Mutations in a minibinder against integration host factor subunit alpha

The target was bacterial integration host factor subunit alpha.

Target sequence: MTKADIIESVYEKVGFSKKEAAEIVEMVFDTIKETLERGEKIKISGFGNFIVRDKKSRVGRNPQTGEEIEISARRVLTFRPSQVLKNALNGGVSDETEGADDDDDDEEGEGDE

Starting binder sequence: SNFELYFISALLVVFAEKTDDKRAYRLARRLNRRIIKEMEKEDSEEAKFIIRYAKEGLEIIEKKLAQ

Structure prediction before any mutation:
Amino acid sequence: MTKADIIESVYEKVGFSKKEAAEIVEMVFDTIKETLERGEKIKISGFGNFIVRDKKSRVGRNPQTGEEIEISARRVLTFRPSQVLKNALNGGVSDETEGADDDDDDEEGEGDE
Amino acid sequence: SNFELYFISALLVVFAEKTDDKRAYRLARRLNRRIIKEMEKEDSEEAKFIIRYAKEGLEIIEKKLAQ
Repeated sequence: MTKADIIESVYEKVGFSKKEAAEIVEMVFDTIKETLERGEKIKISGFGNFIVRDKKSRVGRNPQTGEEIEISARRVLTFRPSQVLKNALNGGVSDETEGADDDDDDEEGEGDE
Repeated sequence: SNFELYFISALLVVFAEKTDDKRAYRLARRLNRRIIKEMEKEDSEEAKFIIRYAKEGLEIIEKKLAQ
């Protein structure tokens, strides 16, 4: 899933013009980048937390989606979904990997070491 | 696929809150309303969740726009 894919979904599924969809997506991504560059997390009520981790260039993994986030050797974005989101994705079961570090802490040196 | 709509709707509300920009809130309102309309066409647990989340976002948005 790419930024262009999101723009297309907003355009096709929501009915914004392509220009408006691109502007919305660009504003959102710029805000994320600026906030995370300051080392701040982004907390989204009912959705989850975005947390930046500094890693060297390498292939990052996505434990949830199977997709790689573009990792240019500077930062890795980690997403911790909220319980509400986990419940929705799992059909209401709250048995999540609450040891949220089950995938998170293993390859810590993956960017460096 | 419908997850990107949930993703972008959530973040646009955050963006609007960080900027306190009514234009951003109006965009977020338009986005959330349209998402609800499109997700109502589906009968899935994902769609139901997205609808609930978008409605919650609309409450925040409407409160801000009324100020």

Every complex described here was modelled, and every binding outcome was a prediction from those models rather than a measurement.

1. The first design carried Y53H, in the binder's third helix, and scored level with the starting sequence. Y53 had rested against target G46 and hydrogen-bonded to the backbone of target S45, whereas histidine found no stable partner. The tyrosine's hold on this target loop therefore seemed dispensable in this setting. The starting binder remained the parent sequence.

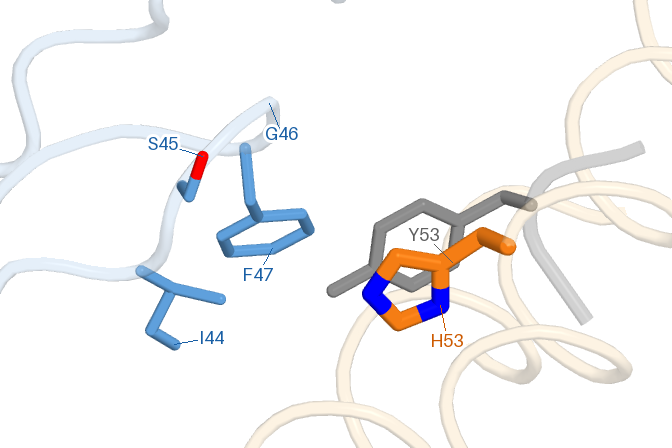
Binder Y53H beside target I44, S45, G46 and F47, with the old side chain in gray, the new one in orange and target residues in blue. In every panel, a dashed line is a polar contact in that particular model; some don't hold up in repeat predictions, and the text doesn't count them.

2. N2Y, in the binder's N-terminal loop, left the modelled interface about as good as before. N2 had hydrogen-bonded to target K13, which the tyrosine only grazed. Hydrogen bonds from binder S1 and Y6 also disappeared, while binder L5 and A10 gained packing against target V10 and I44, respectively. These changes may have offset each other, and N2 was kept.

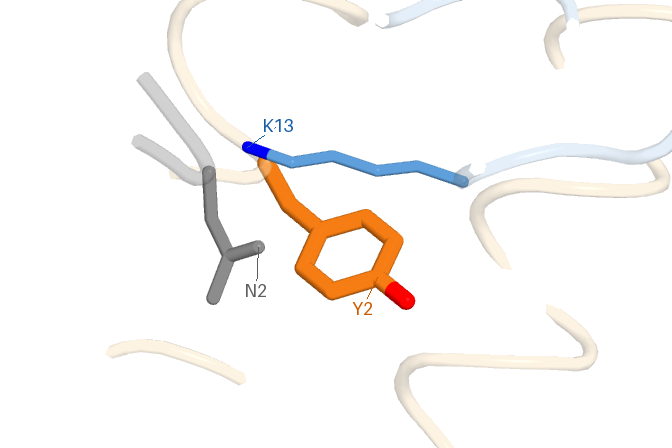
Binder N2Y shown with target K13.

3. With Y53F, the design scored about the same as the parent sequence. Phenylalanine preserved the ring but lacked the hydroxyl, and both the hydrogen bond to target S45 and the contact with target G46 were lost. As with histidine, giving up these interactions appeared to cost little. The mutation was not adopted.

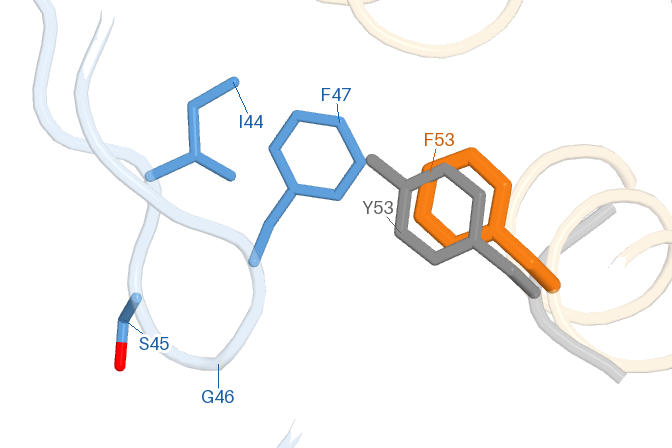
Binder Y53F next to target I44, S45, G46 and F47.

4. F15H, in the binder's first helix, scored above the parent sequence. F15 had lain against target M27 and T31. Histidine stayed against M27 and added hydrogen bonds to its backbone and to T31. A smaller ring with polar nitrogens plausibly suited this stretch of target helix, where a threonine hydroxyl adjoined nonpolar surface. Nearby, binder L12 shifted from target V28 to M27. F15H was carried forward.

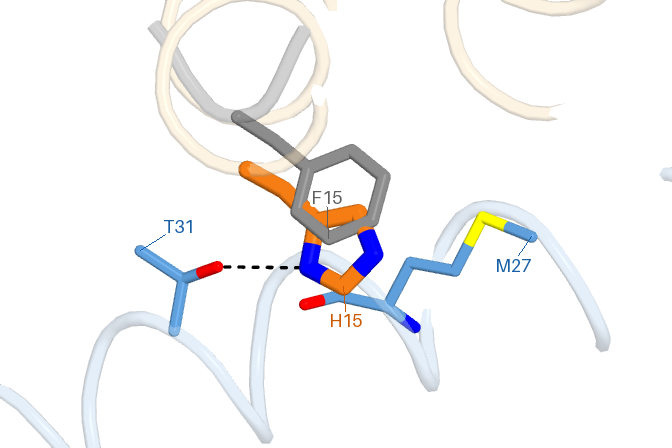
Binder F15H with target M27 and T31.

5. The next design introduced Y6F in the first helix, and the modelled interface neither improved nor deteriorated. Y6 had leaned on target F47; the more hydrophobic phenylalanine kept that contact and also reached target L85. Any benefit may have been cancelled elsewhere, since binder R34 lost its hydrogen bond to the backbone of target V14. The parent sequence retained Y6.

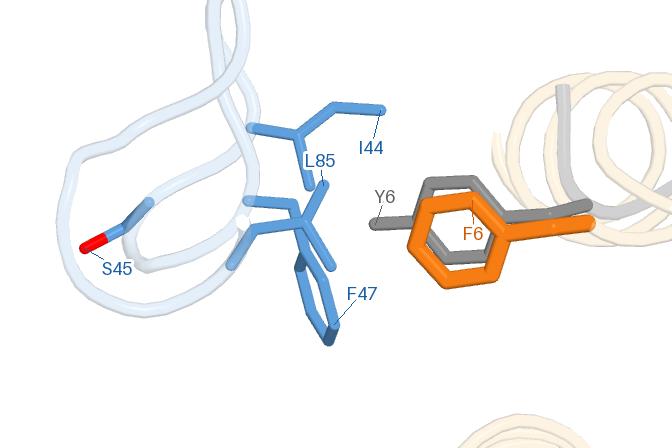
Binder Y6F among target I44, S45, F47 and L85.

6. E4M, near the start of the first helix, scored on a par with the parent sequence. E4 had contacted target M1, hydrogen-bonded to target S9 and formed a salt bridge with target K13. Methionine kept only the M1 contact. Exposed polar interactions compete with water and often bring little net gain, which may be why their loss was tolerated. E4 stayed.

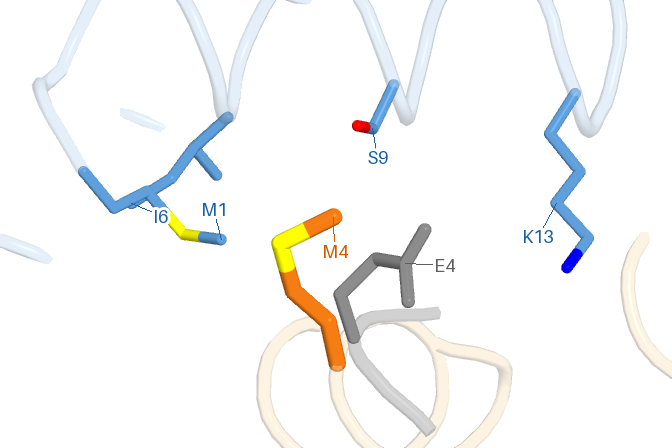
Binder E4M near target M1, I6, S9 and K13.

7. Pairing Y6F with E45N, in the third helix, made no appreciable difference. Phenylalanine sat against target F47 as the tyrosine had. Binder position 45 remained at the margin, exchanging a glancing contact with target G91 for one with target A88. Neither side chain gained a substantial interaction, and neither mutation was kept.

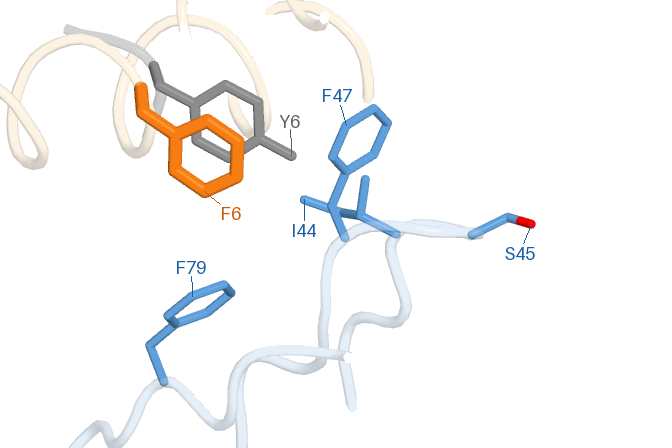
Binder Y6F alongside target I44, S45, F47 and F79.

8. E45T also scored level with the parent sequence. The glutamate had only brushed target G91, and threonine came into similarly faint contact with target A88 and G91. This part of the third helix probably lay too far out for a short polar side chain to matter. E45 was retained.

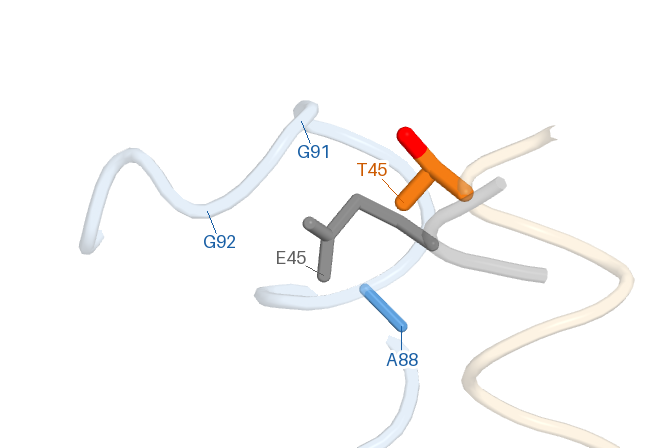
Binder E45T with target A88, G91 and G92.

9. E38K reversed a charge in the binder's second helix, and the design scored much like the parent sequence. E38 had scarcely reached target K13 and V14, while lysine settled against K13. Binder R34 gained a hydrogen bond to the backbone of target G15, but binder N2 lost its bond to target K13. The exchange appeared roughly even, and the mutation was dropped.

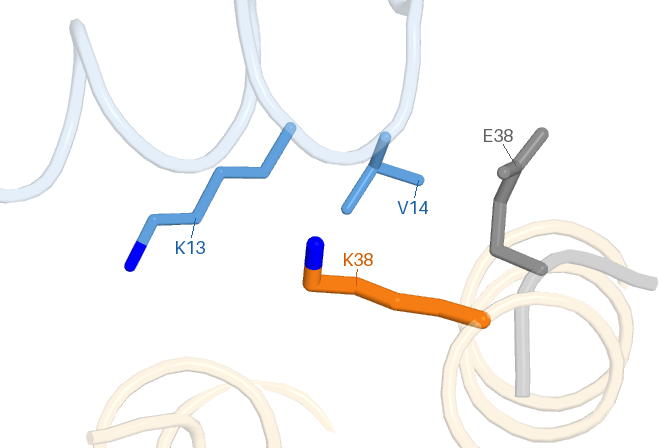
Binder E38K beside target K13 and V14.

10. A design combining I8L, in the first helix, with E38R scored no better or worse than the parent sequence. Leucine touched target I6 and V28, just as isoleucine had, and arginine lay along target K13, closer than the glutamate. Binder L5 meanwhile lost contact with target S9 and V10. The effects of the two mutations could not be separated, and the pair was set aside.

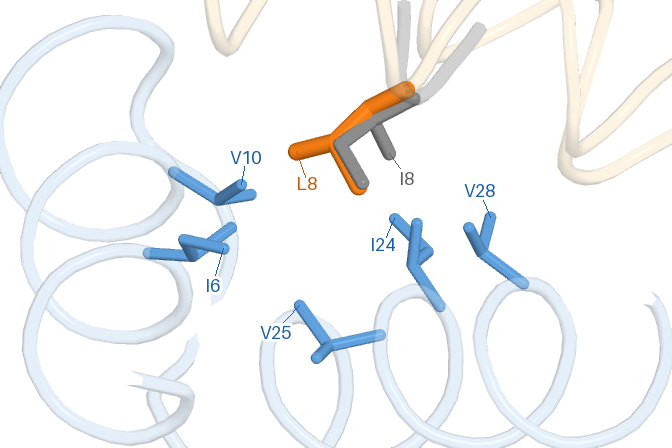
Binder I8L among target I6, V10, I24, V25 and V28.

11. With E38L, the modelled interface held steady. Leucine made the contact with target K13 that glutamate had largely lacked, but binder S1 and N2 both lost their hydrogen bonds to that lysine. Acidic, basic and nonpolar residues had now fared alike at binder position 38, suggesting little chemical preference there. The parent sequence kept E38.

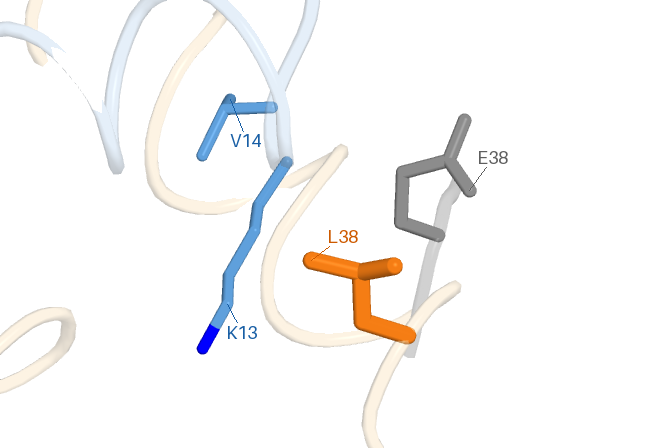
Binder E38L next to target K13 and V14.

12. F3M in the first helix and L31F in the second were made together, and the modelled interface improved. L31 had contacted target V14 and F16; the larger phenylalanine kept both and extended to target V10 and I24. F3 had rested on target L85 and L89, whereas methionine had no lasting contact. Binder L12 returned from target M27 to V28, and binder H15 lost its hydrogen bond to the M27 backbone. Fuller coverage of a hydrophobic patch by F31 was a plausible explanation, but neither mutation was tested alone, so the gain belonged to the pair. Both entered the parent sequence.

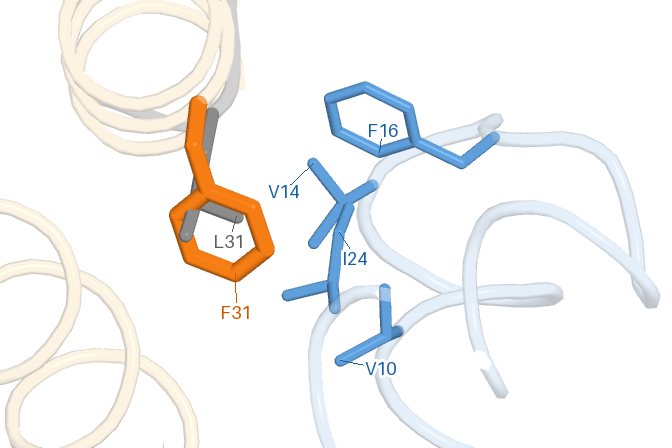
Binder L31F with target V10, V14, F16 and I24.

13. E56R, a charge reversal in the third helix, scored about even with the new parent sequence. The glutamate had only skimmed target S45, and arginine formed no persistent interaction. With little to lose and no partner gained, the charge seemed unimportant in this design. E56 was left in place.

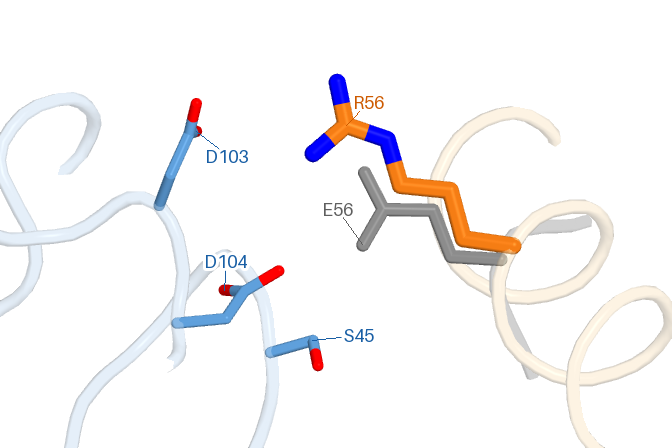
Binder E56R shown with target S45, D103 and D104.

14. The modelled interface deteriorated with L11F, in the middle of the first helix. L11 had nestled among target V28, I32 and I44. Phenylalanine kept those neighbours and added target I42 and F50, so lost contacts did not explain the result. The rigid ring may have crowded a hydrophobic site that leucine already filled well. L11 was kept.

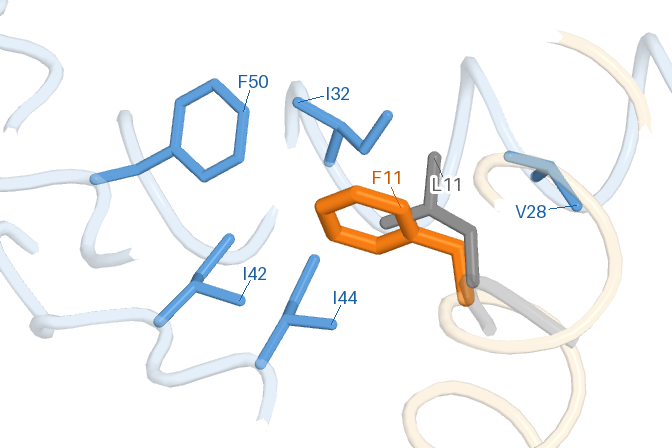
Binder L11F among target V28, I32, I42, I44 and F50.

15. F7M, one turn earlier on the same helix, scored below the parent sequence. Methionine preserved the contacts of F7 with target I44 and F47 and also reached target F50, but a flexible chain may have matched F47 less well than an aromatic ring did. Binder E4 also lost its hydrogen bond to target S9 and its salt bridge to target K13, although E4M had suggested that these alone mattered little. F7 stayed.

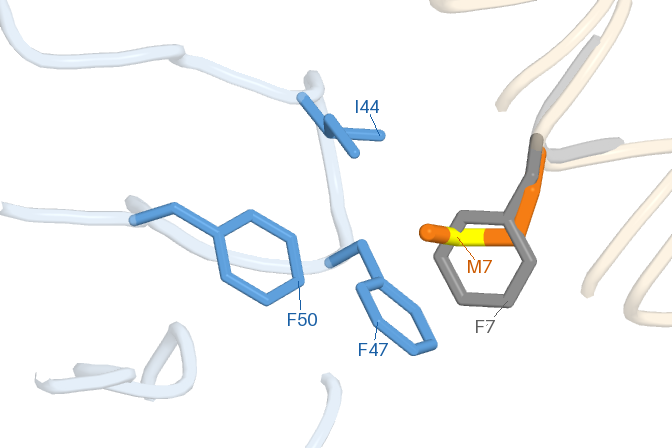
Binder F7M beside target I44, F47 and F50.

16. When M3A shortened the side chain at the start of the first helix, the modelled interface deteriorated. Neither methionine nor alanine touched the target consistently, so direct contacts offered no explanation. Elsewhere, binder Y6 lost a hydrogen bond to the backbone of target S45, binder Y53 left target G46, and binder F49 met target L85 and A88. The binder may have shifted as a whole. M3 was retained.

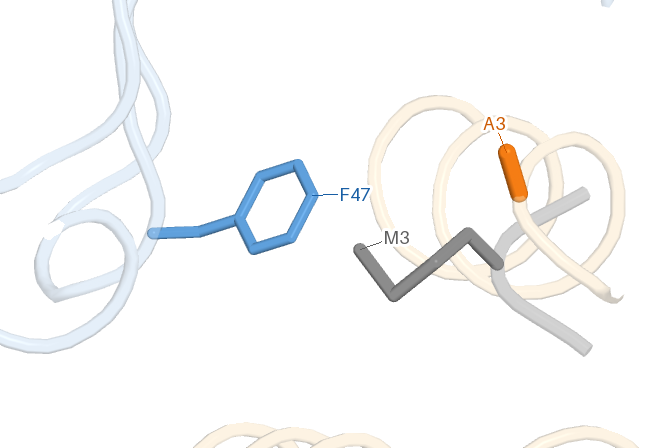
Binder M3A with target F47.

17. The design with Y53L scored below the parent sequence. Y53 had covered target S45 and G46, while leucine reached only G46, and the salt bridge between binder E4 and target K13 was lost. Reduced loop contact was an incomplete explanation, because histidine and phenylalanine had given up that contact without penalty. A flat ring may have mattered here, or the intervening mutations may have made the position more sensitive. Y53 was kept.

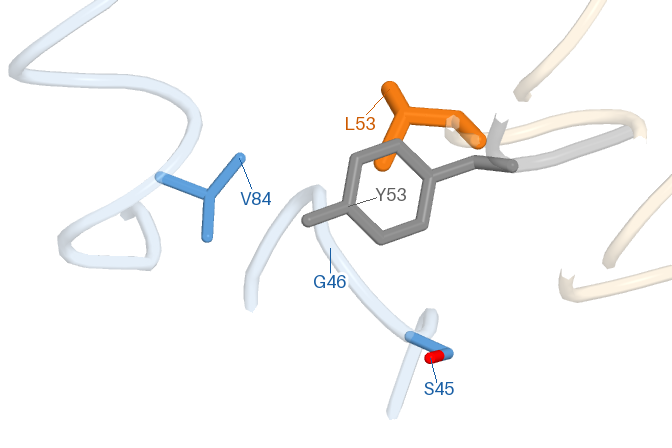
Binder Y53L near target S45, G46 and V84.

18. I8L, this time on its own, scored above the parent sequence. Leucine held the contacts of isoleucine with target I6 and V28 and added target V25. Binder E56 gained a hydrogen bond to target S45, while binder L5 drew away from target S9 and V10. Branching farther from the backbone may have let leucine fit this hydrophobic surface better. In design 10 it had not reached V25 and no gain had appeared, so the benefit probably depended on context, either the presence of M3 and F31 or the absence of R38 in the binder. I8L was carried forward.

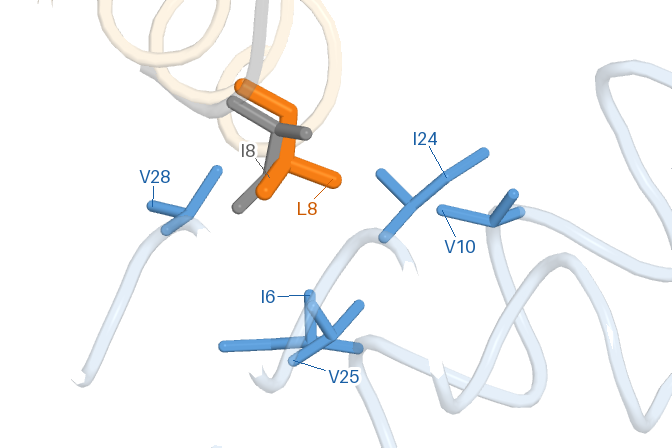
Binder I8L with target I6, V10, I24, V25 and V28.

Design 18 was the best overall. It carried F3M, I8L, F15H and L31F, scored far above the starting sequence, and had a confidently predicted interface.

Final binder sequence: SNMELYFLSALLVVHAEKTDDKRAYRLARRFNRRIIKEMEKEDSEEAKFIIRYAKEGLEIIEKKLAQ

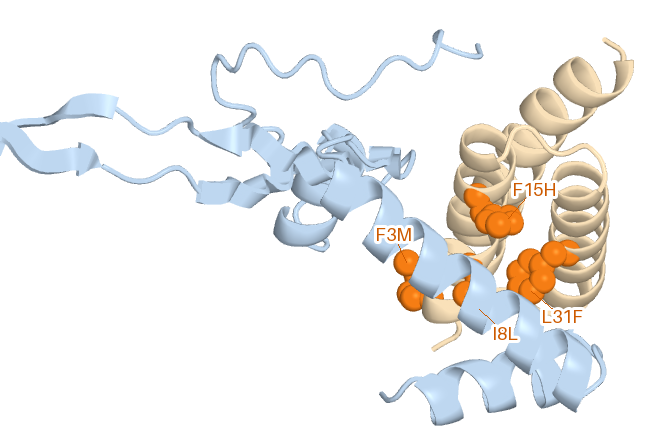
The whole final complex, with the target in pale blue, the binder in pale orange and the side chains that differ from the start as orange spheres.

Against this target, the predictions favored a first helix with a hydrophobic face whose side chains were matched in shape to their sites. Binder L8 met target I6, V25 and V28, binder L11 met target V28, I32 and I44, and binder L12 met target I24 and V28. Aromatic residues at binder positions 6 and 7 covered target F47, with either tyrosine or phenylalanine acceptable at 6. At position 15, a histidine able to hydrogen-bond to target T31 was preferred to phenylalanine. From the second helix, binder F31 covered target V10, F16 and I24, and was favored as a pair with binder M3.

The predictions were more tolerant at the rim. Binder N2 and E4 made polar contacts with target K13 but were replaceable, and the mutations tried at positions 38, 45 and 56 brought no gain. The changes to avoid, on the modelled evidence, were enlarging L11 to phenylalanine, exchanging the ring of F7 for methionine or that of Y53 for leucine, and trimming M3 to alanine. Reaching more target residues was not enough by itself: the models appeared to favor a close nonpolar fit, with a hydrogen-bonding side chain where the target's hydrophobic surface met T31.